Minibinder replacements against a Hyphomicrobiales gene transfer agent family protein

The binder covered a largely nonpolar, mostly helical surface on the target, a gene transfer agent family protein from Hyphomicrobiales, with a strand and several loops at its edges. All structures and binding effects here were estimates from structure prediction, and none was measured.

Target sequence: MARGETTFDWADGEYTFALPLGQVEELQEKVGCGPYSLLRRLQDGTWQQSDIRETLRLGLIGGGQVKPVEAMRLVRAYVDERPLLENVPAATAVILAALVTPENEPQPGGGEAEEATTESPSPTSEASPPPSV

Starting binder, 75 residues: NEKEKRKRELERKIILLRLILPFSIDNLSQFIRAVRASDDDDDDDETVRRIISSQKNFIYKTKLQIKQAERERDQ

The two are predicted to dock like this:
């Protein structure tokens, strides 16, 4: 279970949704506001169709299990073909997961070696021709 | 230590689910009040019934996820 994710039954199965930075940025462009304002729209009923649809679409992609083409097919079938109010709770959950990301995750991709490698040695310096530049 | 990391992960999941739950309950309550305030014909609408059923199911499944996560945390 990675941070910033939420998993629940949706549409025709169980799906994991997340909005990592790239998906949040695209979502903001598509809906015209940041995720906190979007949560308020969902909470007070002032949302528009794209607020629901794009949150779920980009959430599916950001969850890492659904490819963009498949995410589009799912939202056409289960958002566009259905009353929007059915999907407000799901969209809210996705936004909440993104907003309450616990302690900033370290970037995956392999520990930043920088801290370990550059500082250790040393006596130092001799081997550090840093700027040997 | 794997066990402690898993417990913390489950606690985060439970916190998130318990945050999601009141938003979902409030949304359903607002919808039901709006339907009742507008007129009686909306109570018979199949779309209204689907929306209520869908939102109730989401709430139920969220509660179930909380219970399942609590059981796993406490094992």
């Amino acid at each position: 279970m990675a941070r910033g994710e939420t998993t629940f039954d949706w549409a025709d199965g169980e799906y994991t949704f997340a909005l990592p930075l790239g998906q949040v940025e695209e979502l903001q462009e598509k809906v015209g506001c940041g995720p906190y304002s979007l949560l308020r729209r969902l909470q007070d009923g002032t949302w528009q169709q794209s607020d629901i649809r794009e949150t779920l679409r980009l959430g599916l992609i950001g969850g890492g299990q659904v490819k963009p083409v498949e995410a589009m097919r799912l939202v056409r079938a289960y958002v566009d073909e259905r009353p929007l109010l059915e999907n407000v709770p799901a969209a809210t959950a996705v936004i909440l997961a993104a907003l309450v990301t616990p302690e900033n995750e370290p970037q995956p991709g392999g520990g930043e070696a920088e801290e370990a490698t550059t500082e250790s040695p040393s006596p130092t310096s001799e081997a550090s021709p840093p700027p040997s530049v | 230590n794997e066990k402690e990391k898993r417990k913390r992960e489950l606690e985060r999941k439970i916190i998130l689910l318990r945050l999601i739950l009141p938003f979902s309950i409030d949304n359903l309550s607002q919808f039901i009040r709006a339907v009742r305030a507008s007129d009686d014909d909306d109570d018979d609408d199949e779309t209204v019934r689907r929306i209520i059923s869908s939102q109730k199911n989401f709430i139920y499944k969220t509660k179930l996820q909380i219970k399942q996560a609590e059981r796993e945390r406490d094992q």

From the binder's first helix, Leu16, Leu19, Ile20 and Phe23 gathered around the target's Leu96. From its second, Ile51 met the target's Pro83 and Leu85, and Phe58 met its Phe8, Pro89 and Ala90. Every replacement below was made in the binder, and each mutant was built from and compared with the template, the best design up to that point.

1. The short version for L19K with F58W: binding was predicted to be much worse. Leu19 had rested against the target's Leu96 and Val100, which lysine only grazed, a plausible cost of bringing charge to a nonpolar patch. Trp58 kept the contacts of Phe58 and also reached the target's Ala93, although its larger ring may have fitted less well. Either change could have been responsible.

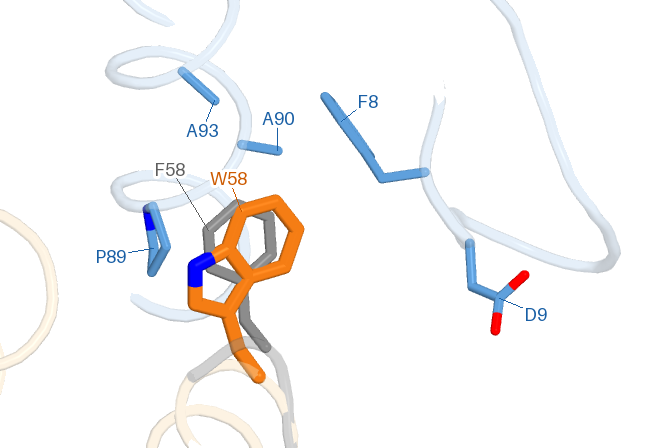
F58W near the target's Phe8, Pro89, Ala90 and Ala93, with the old side chain gray, the new one orange and target residues blue. The close-ups each come from a single predicted structure, whose polar contacts are dashed; some don't hold up in repeat predictions, and the text doesn't count them.

2. The modelled effect of N27L, F31L and D43F on binding was an improvement. Asn27, in the first helix, had touched the target's Val88; leucine added Pro89 and probably suited these nonpolar neighbors better than an amide. Leu31 kept only a faint version of Phe31's contact with the target's Leu85, and the binder's loop position 43 had no lasting contact before or after. The credit could not be divided, and all three replacements entered the template.

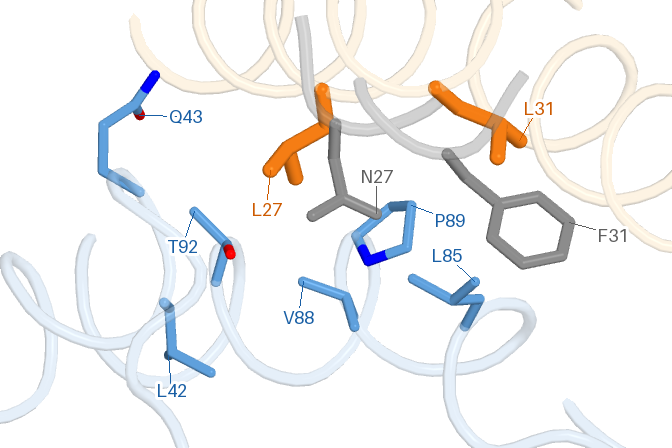
N27L and F31L beside the target's Leu85, Val88 and Pro89.

3. R8T with F58M, compared with the template, was predicted to reduce affinity sharply. The mutant could not be placed reliably on the target, so its contacts were unknown. The binder's Arg8 had made no lasting contact, which put suspicion on position 58, where flexible methionine may have been a poor substitute for a flat ring against the target's Phe8 and Pro89.

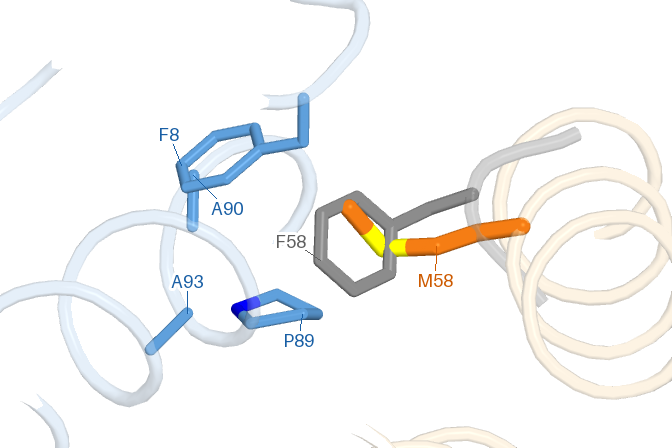
F58M with the target's Phe8, Pro89, Ala90 and Ala93.

4. For R12E, L16S and F58M, the short version was far weaker predicted binding. No dependable binding mode emerged. Glu12 put a negative charge where arginine had formed a salt bridge with the target's Glu105, and small, polar serine replaced a leucine that had covered the target's Leu96 and Ala97. Either could have added to the cost of losing the Phe58 ring.

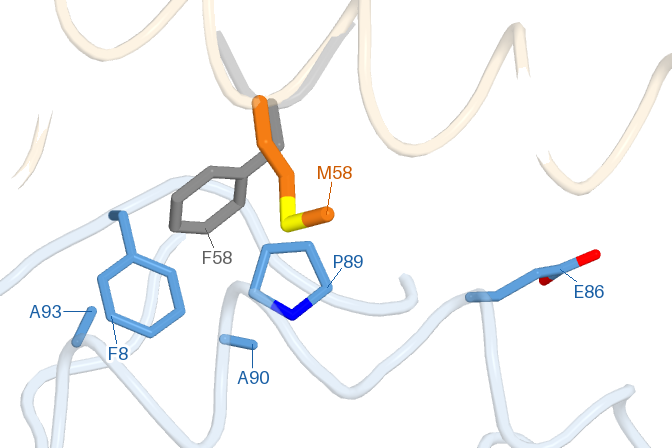
F58M laid onto the template's pose, near the target's Phe8, Pro89 and Ala90.

5. The computed effect of E9D, Q30F and I51M on binding was a large reduction. The binder's position became uncertain. Its Glu9 had only brushed the target's Met1, but Gln30 had hydrogen-bonded to the backbone of the target's Gln43, which a phenylalanine side chain cannot do. Methionine may also have fitted the target's Pro83 and Leu85 less snugly than branched isoleucine.

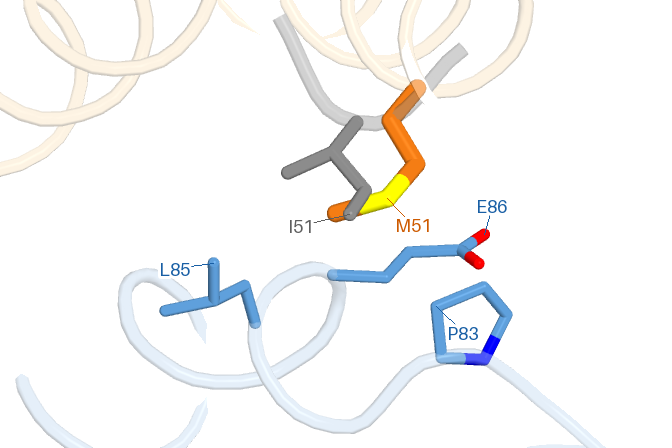
I51M next to the target's Pro83, Leu85 and Glu86.

6. I20V, S24T and F58R together were predicted to lower affinity greatly. The complex was too uncertain to read new contacts from. Valine shortened a side chain that had reached the target's Ala93 and Leu96, threonine added bulk where Ser24 had skimmed its Pro89, and arginine brought charge into the nonpolar site of Phe58. Each was a possible cause.

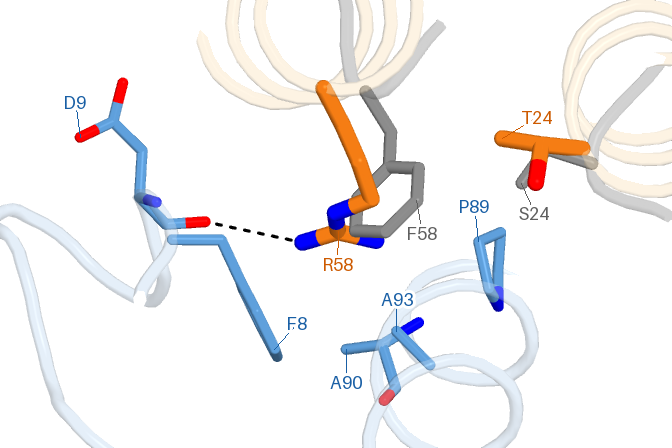
F58R and S24T near the target's Phe8, Pro89 and Ala93.

7. In short, D26W with F58L gave much worse predicted binding. No trustworthy placement was found. Asp26 had been in only slight contact with the target's Gln43, though tryptophan may have crowded that edge. Leucine kept position 58 hydrophobic, so if the loss arose there, the site apparently needed the shape of a ring as well as nonpolar character.

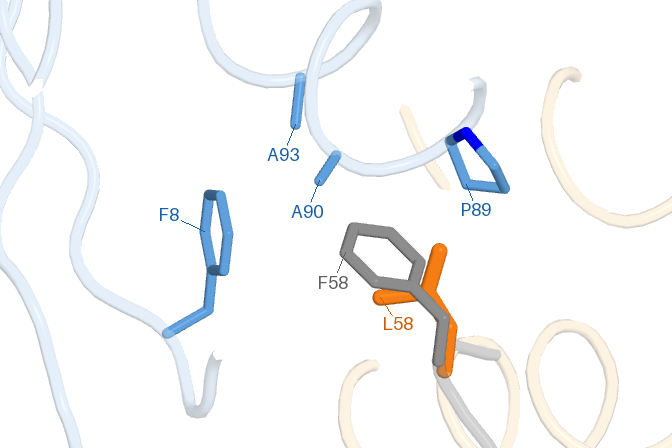
F58L superposed on the template's pose, with the target's Phe8, Pro89 and Ala90.

8. The predicted effect of E9R and R50Y on binding was neutral. Arg50, in the second helix, had sat near the like charge of the target's Arg82; tyrosine instead hydrogen-bonded to Arg82 and Glu86 and lay against the latter. Meanwhile, the binder's position 9 lost its light touch on the target's Met1, and Arg12 lost its salt bridge to the target's Glu105. Gains and losses may have cancelled, and neither replacement was kept.

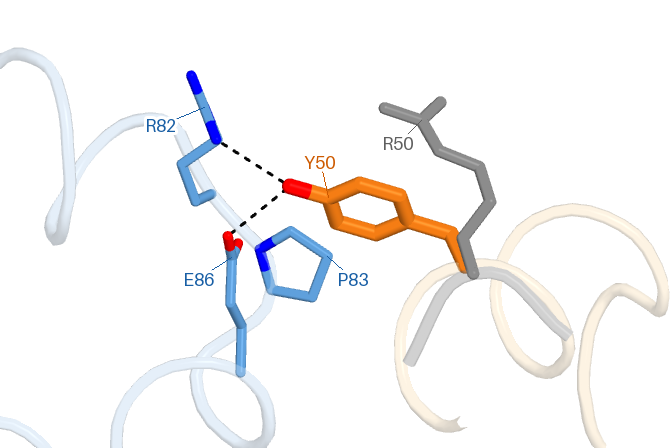
R50Y among the target's Arg82, Pro83 and Glu86.

9. S54Y with F58L was expected to weaken binding severely relative to the template. The model settled on no reliable arrangement. Ser54 had lain against the target's Glu86, where there may have been too little room for tyrosine. Sharing F58L with mutant 7 made the missing Phe58 ring a plausible common cause, although neither mutant isolated it.

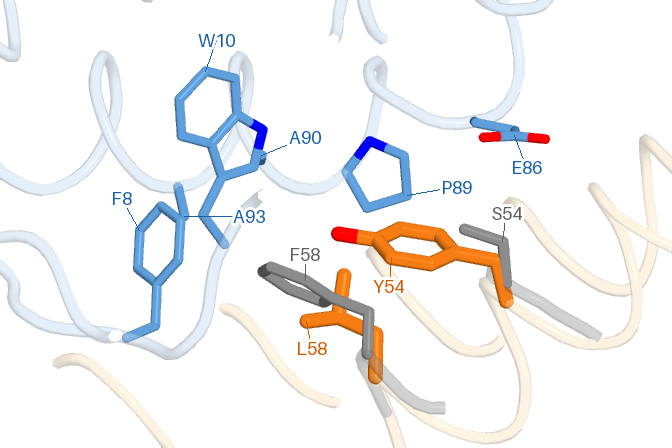
F58L and S54Y set on the template's pose, near the target's Phe8, Glu86 and Pro89.

10. The short version for R8M, R50S and F58R: far poorer modelled binding. The docking was again unreliable. The binder's Arg8 had lain outside the interface, and serine at 50 should have eased repulsion from the target's Arg82. That left arginine in the nonpolar site of Phe58 as the likeliest cause, by inference.

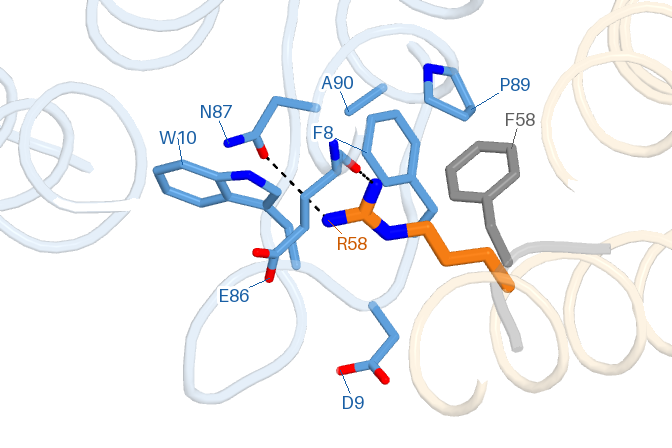
F58R with the target's Phe8, Glu86, Pro89 and Ala90.

11. The effect of R12I and L19M on computed binding was a steep drop. Ile12 touched the target's Pro102 but could not form arginine's salt bridge to Glu105. Met19 held on to the target's Val100 and lost Leu96. Since mutant 8 had shed the same salt bridge with no net predicted penalty, poorer coverage of Leu96 seemed the stronger explanation.

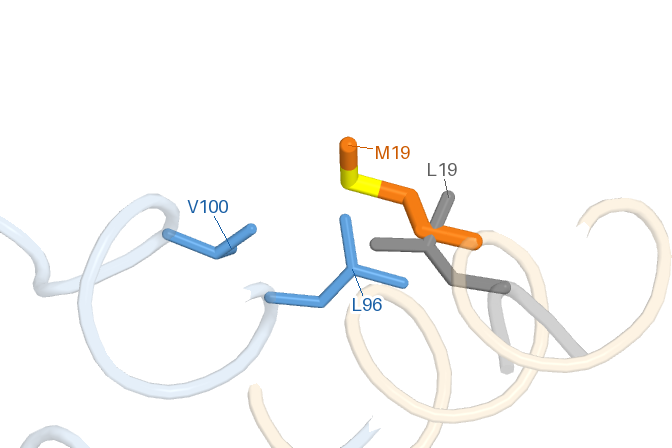
L19M beside the target's Leu96 and Val100.

12. L27F with I51T was predicted to reduce affinity substantially. Phe27 added the target's Leu85 to its contacts with Val88 and Pro89, while the more polar Thr51 kept Leu85 but lost Pro83. The binder's Ser54 also left the target's Glu86, Gln55 lost its hydrogen bond to the Leu85 backbone, and the Arg12 salt bridge disappeared. The bulkier ring or the threonine may have unseated the second helix.

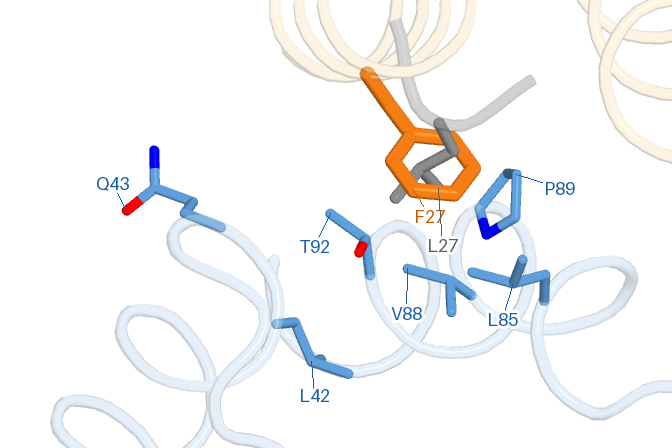
L27F near the target's Gln43, Leu85, Val88 and Pro89.

13. For D26G, I51V and Q65K, the short version was no real change in predicted binding. Val51 retained the target's Pro83 and Leu85, suggesting that a smaller branched side chain sufficed if it stayed nonpolar. Lys65 traded a hydrogen bond to the backbone of the target's Thr7 for contact with Phe8 and a salt bridge to Glu14. Gly26 dropped a faint contact with the target's Gln43, which Leu27 now reached, and Arg12 lost its salt bridge. The template stayed as it was.

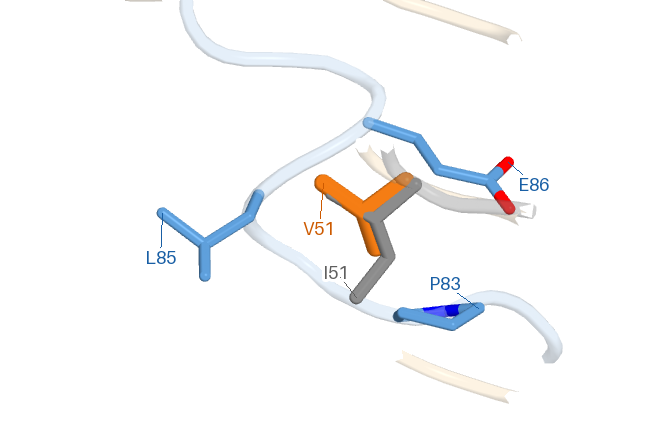
I51V against the target's Pro83, Leu85 and Glu86.

14. The modelled effect of P22S and L31R on binding was an improvement. Arg31 lay against the target's Leu85, which leucine had only grazed, presumably using the nonpolar stem of its long side chain. Position 22 made no lasting contact as either residue, but removing a proline may have steadied the first helix. The two effects were not separated, and this mutant became the template.

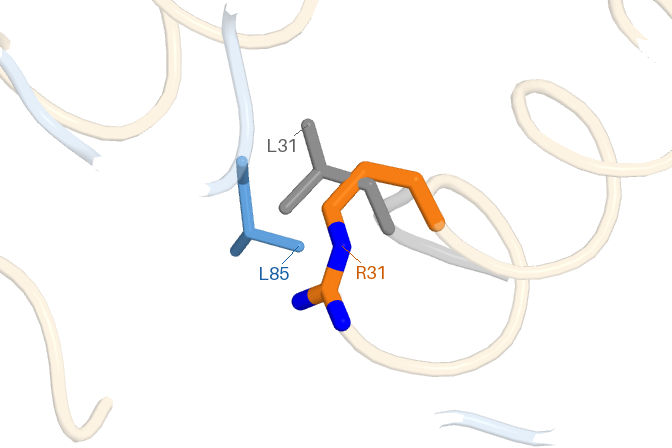
L31R alongside the target's Leu85.

15. R8Y, I15Q and F23K, compared with the template, were predicted to cut affinity heavily. The binder's positions 8 and 15 stayed clear of the target before and after. Phe23 had spanned the target's Leu39, Gln43, Thr92 and Leu96, whereas lysine lost Leu39 and Thr92. A slender, charged side chain probably could not fill the space of the ring.

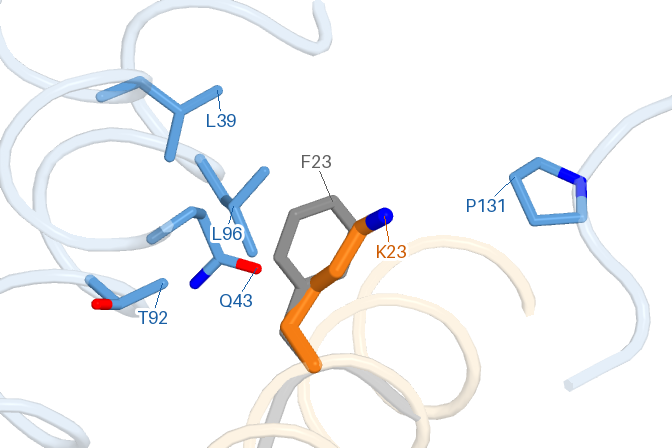
F23K among the target's Leu39, Gln43, Thr92 and Leu96.

16. The short version for Q55E with K61E: worse predicted binding. Gln55 had hydrogen-bonded to the backbone of the target's Leu85 and rested on Pro89; glutamate, lacking the amide donor, hardly reached either. Glu61 turned a salt bridge with the target's Asp9 into a meeting of like charges. The binder's Ser54 also lost the target's Glu86, and a new contact between Phe58 and the target's Ala93 evidently did not compensate.

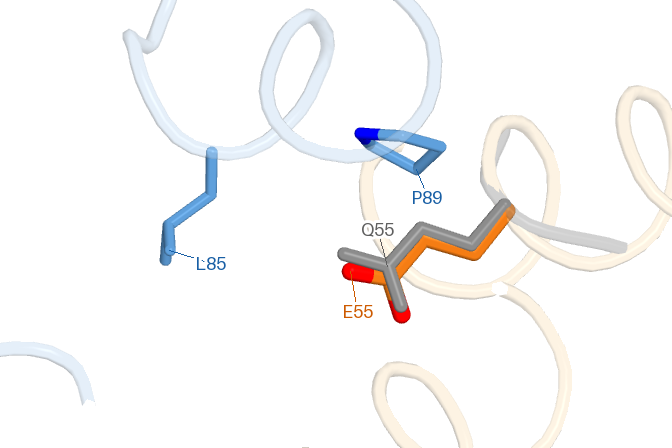
Q55E next to the target's Leu85 and Pro89.

17. The computed effect of L16I, R31G and I51Y on binding was a large reduction. The binder had no well-defined position. Isoleucine altered the shape facing the target's Leu96 and Ala97, glycine removed the side chain that had covered Leu85 and may have loosened the helix, and tyrosine was possibly too large beside the target's Pro83 and Leu85.

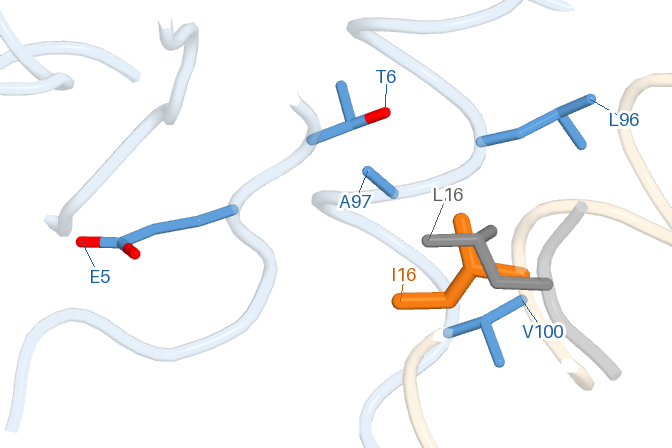
L16I near the target's Leu96, Ala97 and Val100.

The best design overall was mutant 14, which carried P22S, N27L, F31R and D43F relative to the start and was predicted to bind far better. Its interface was modelled with confidence. There, the binder's Phe43 had joined Arg31 on the target's Leu85, and Leu19 lay against the target's Pro131.

Final binder: NEKEKRKRELERKIILLRLILSFSIDLLSQRIRAVRASDDDDFDDETVRRIISSQKNFIYKTKLQIKQAERERDQ

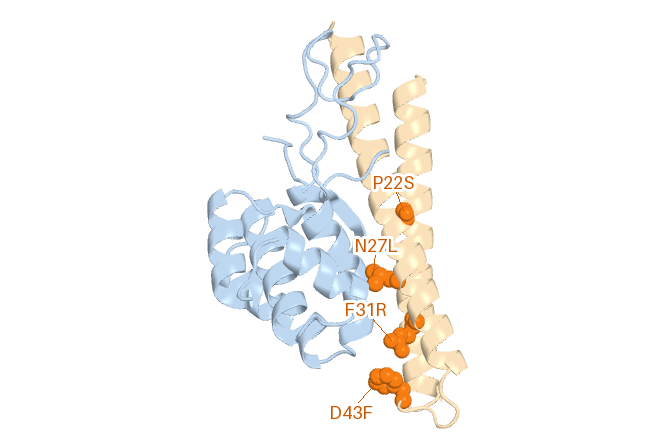
The whole final complex, with the target pale blue, the binder pale orange and side chains that differ from the start as orange spheres.

The predictions favored a nonpolar core on both binder helices, although every mutant combined replacements and each preference was therefore an inference. Phe58 had the most consistent support: all mutants with tryptophan, methionine, leucine or arginine there were predicted to bind far worse. The first helix did best with Phe23, Leu16 and Ile20 around the target's Leu96, leucine at 19, leucine at 27 over the target's Val88 and Pro89, and serine rather than proline at 22. The target's Leu85 was well served by isoleucine or valine at 51, with Arg31 and Phe43 alongside.

At the rim, the predictions favored keeping Gln30 and Gln55 for hydrogen bonds to the target's backbone and Lys61 opposite its Asp9, while positions 50 and 65 appeared more tolerant. They argued against charge at 19, 23 or 58, glutamate at 55 and 61, and a polar or much larger side chain at 51.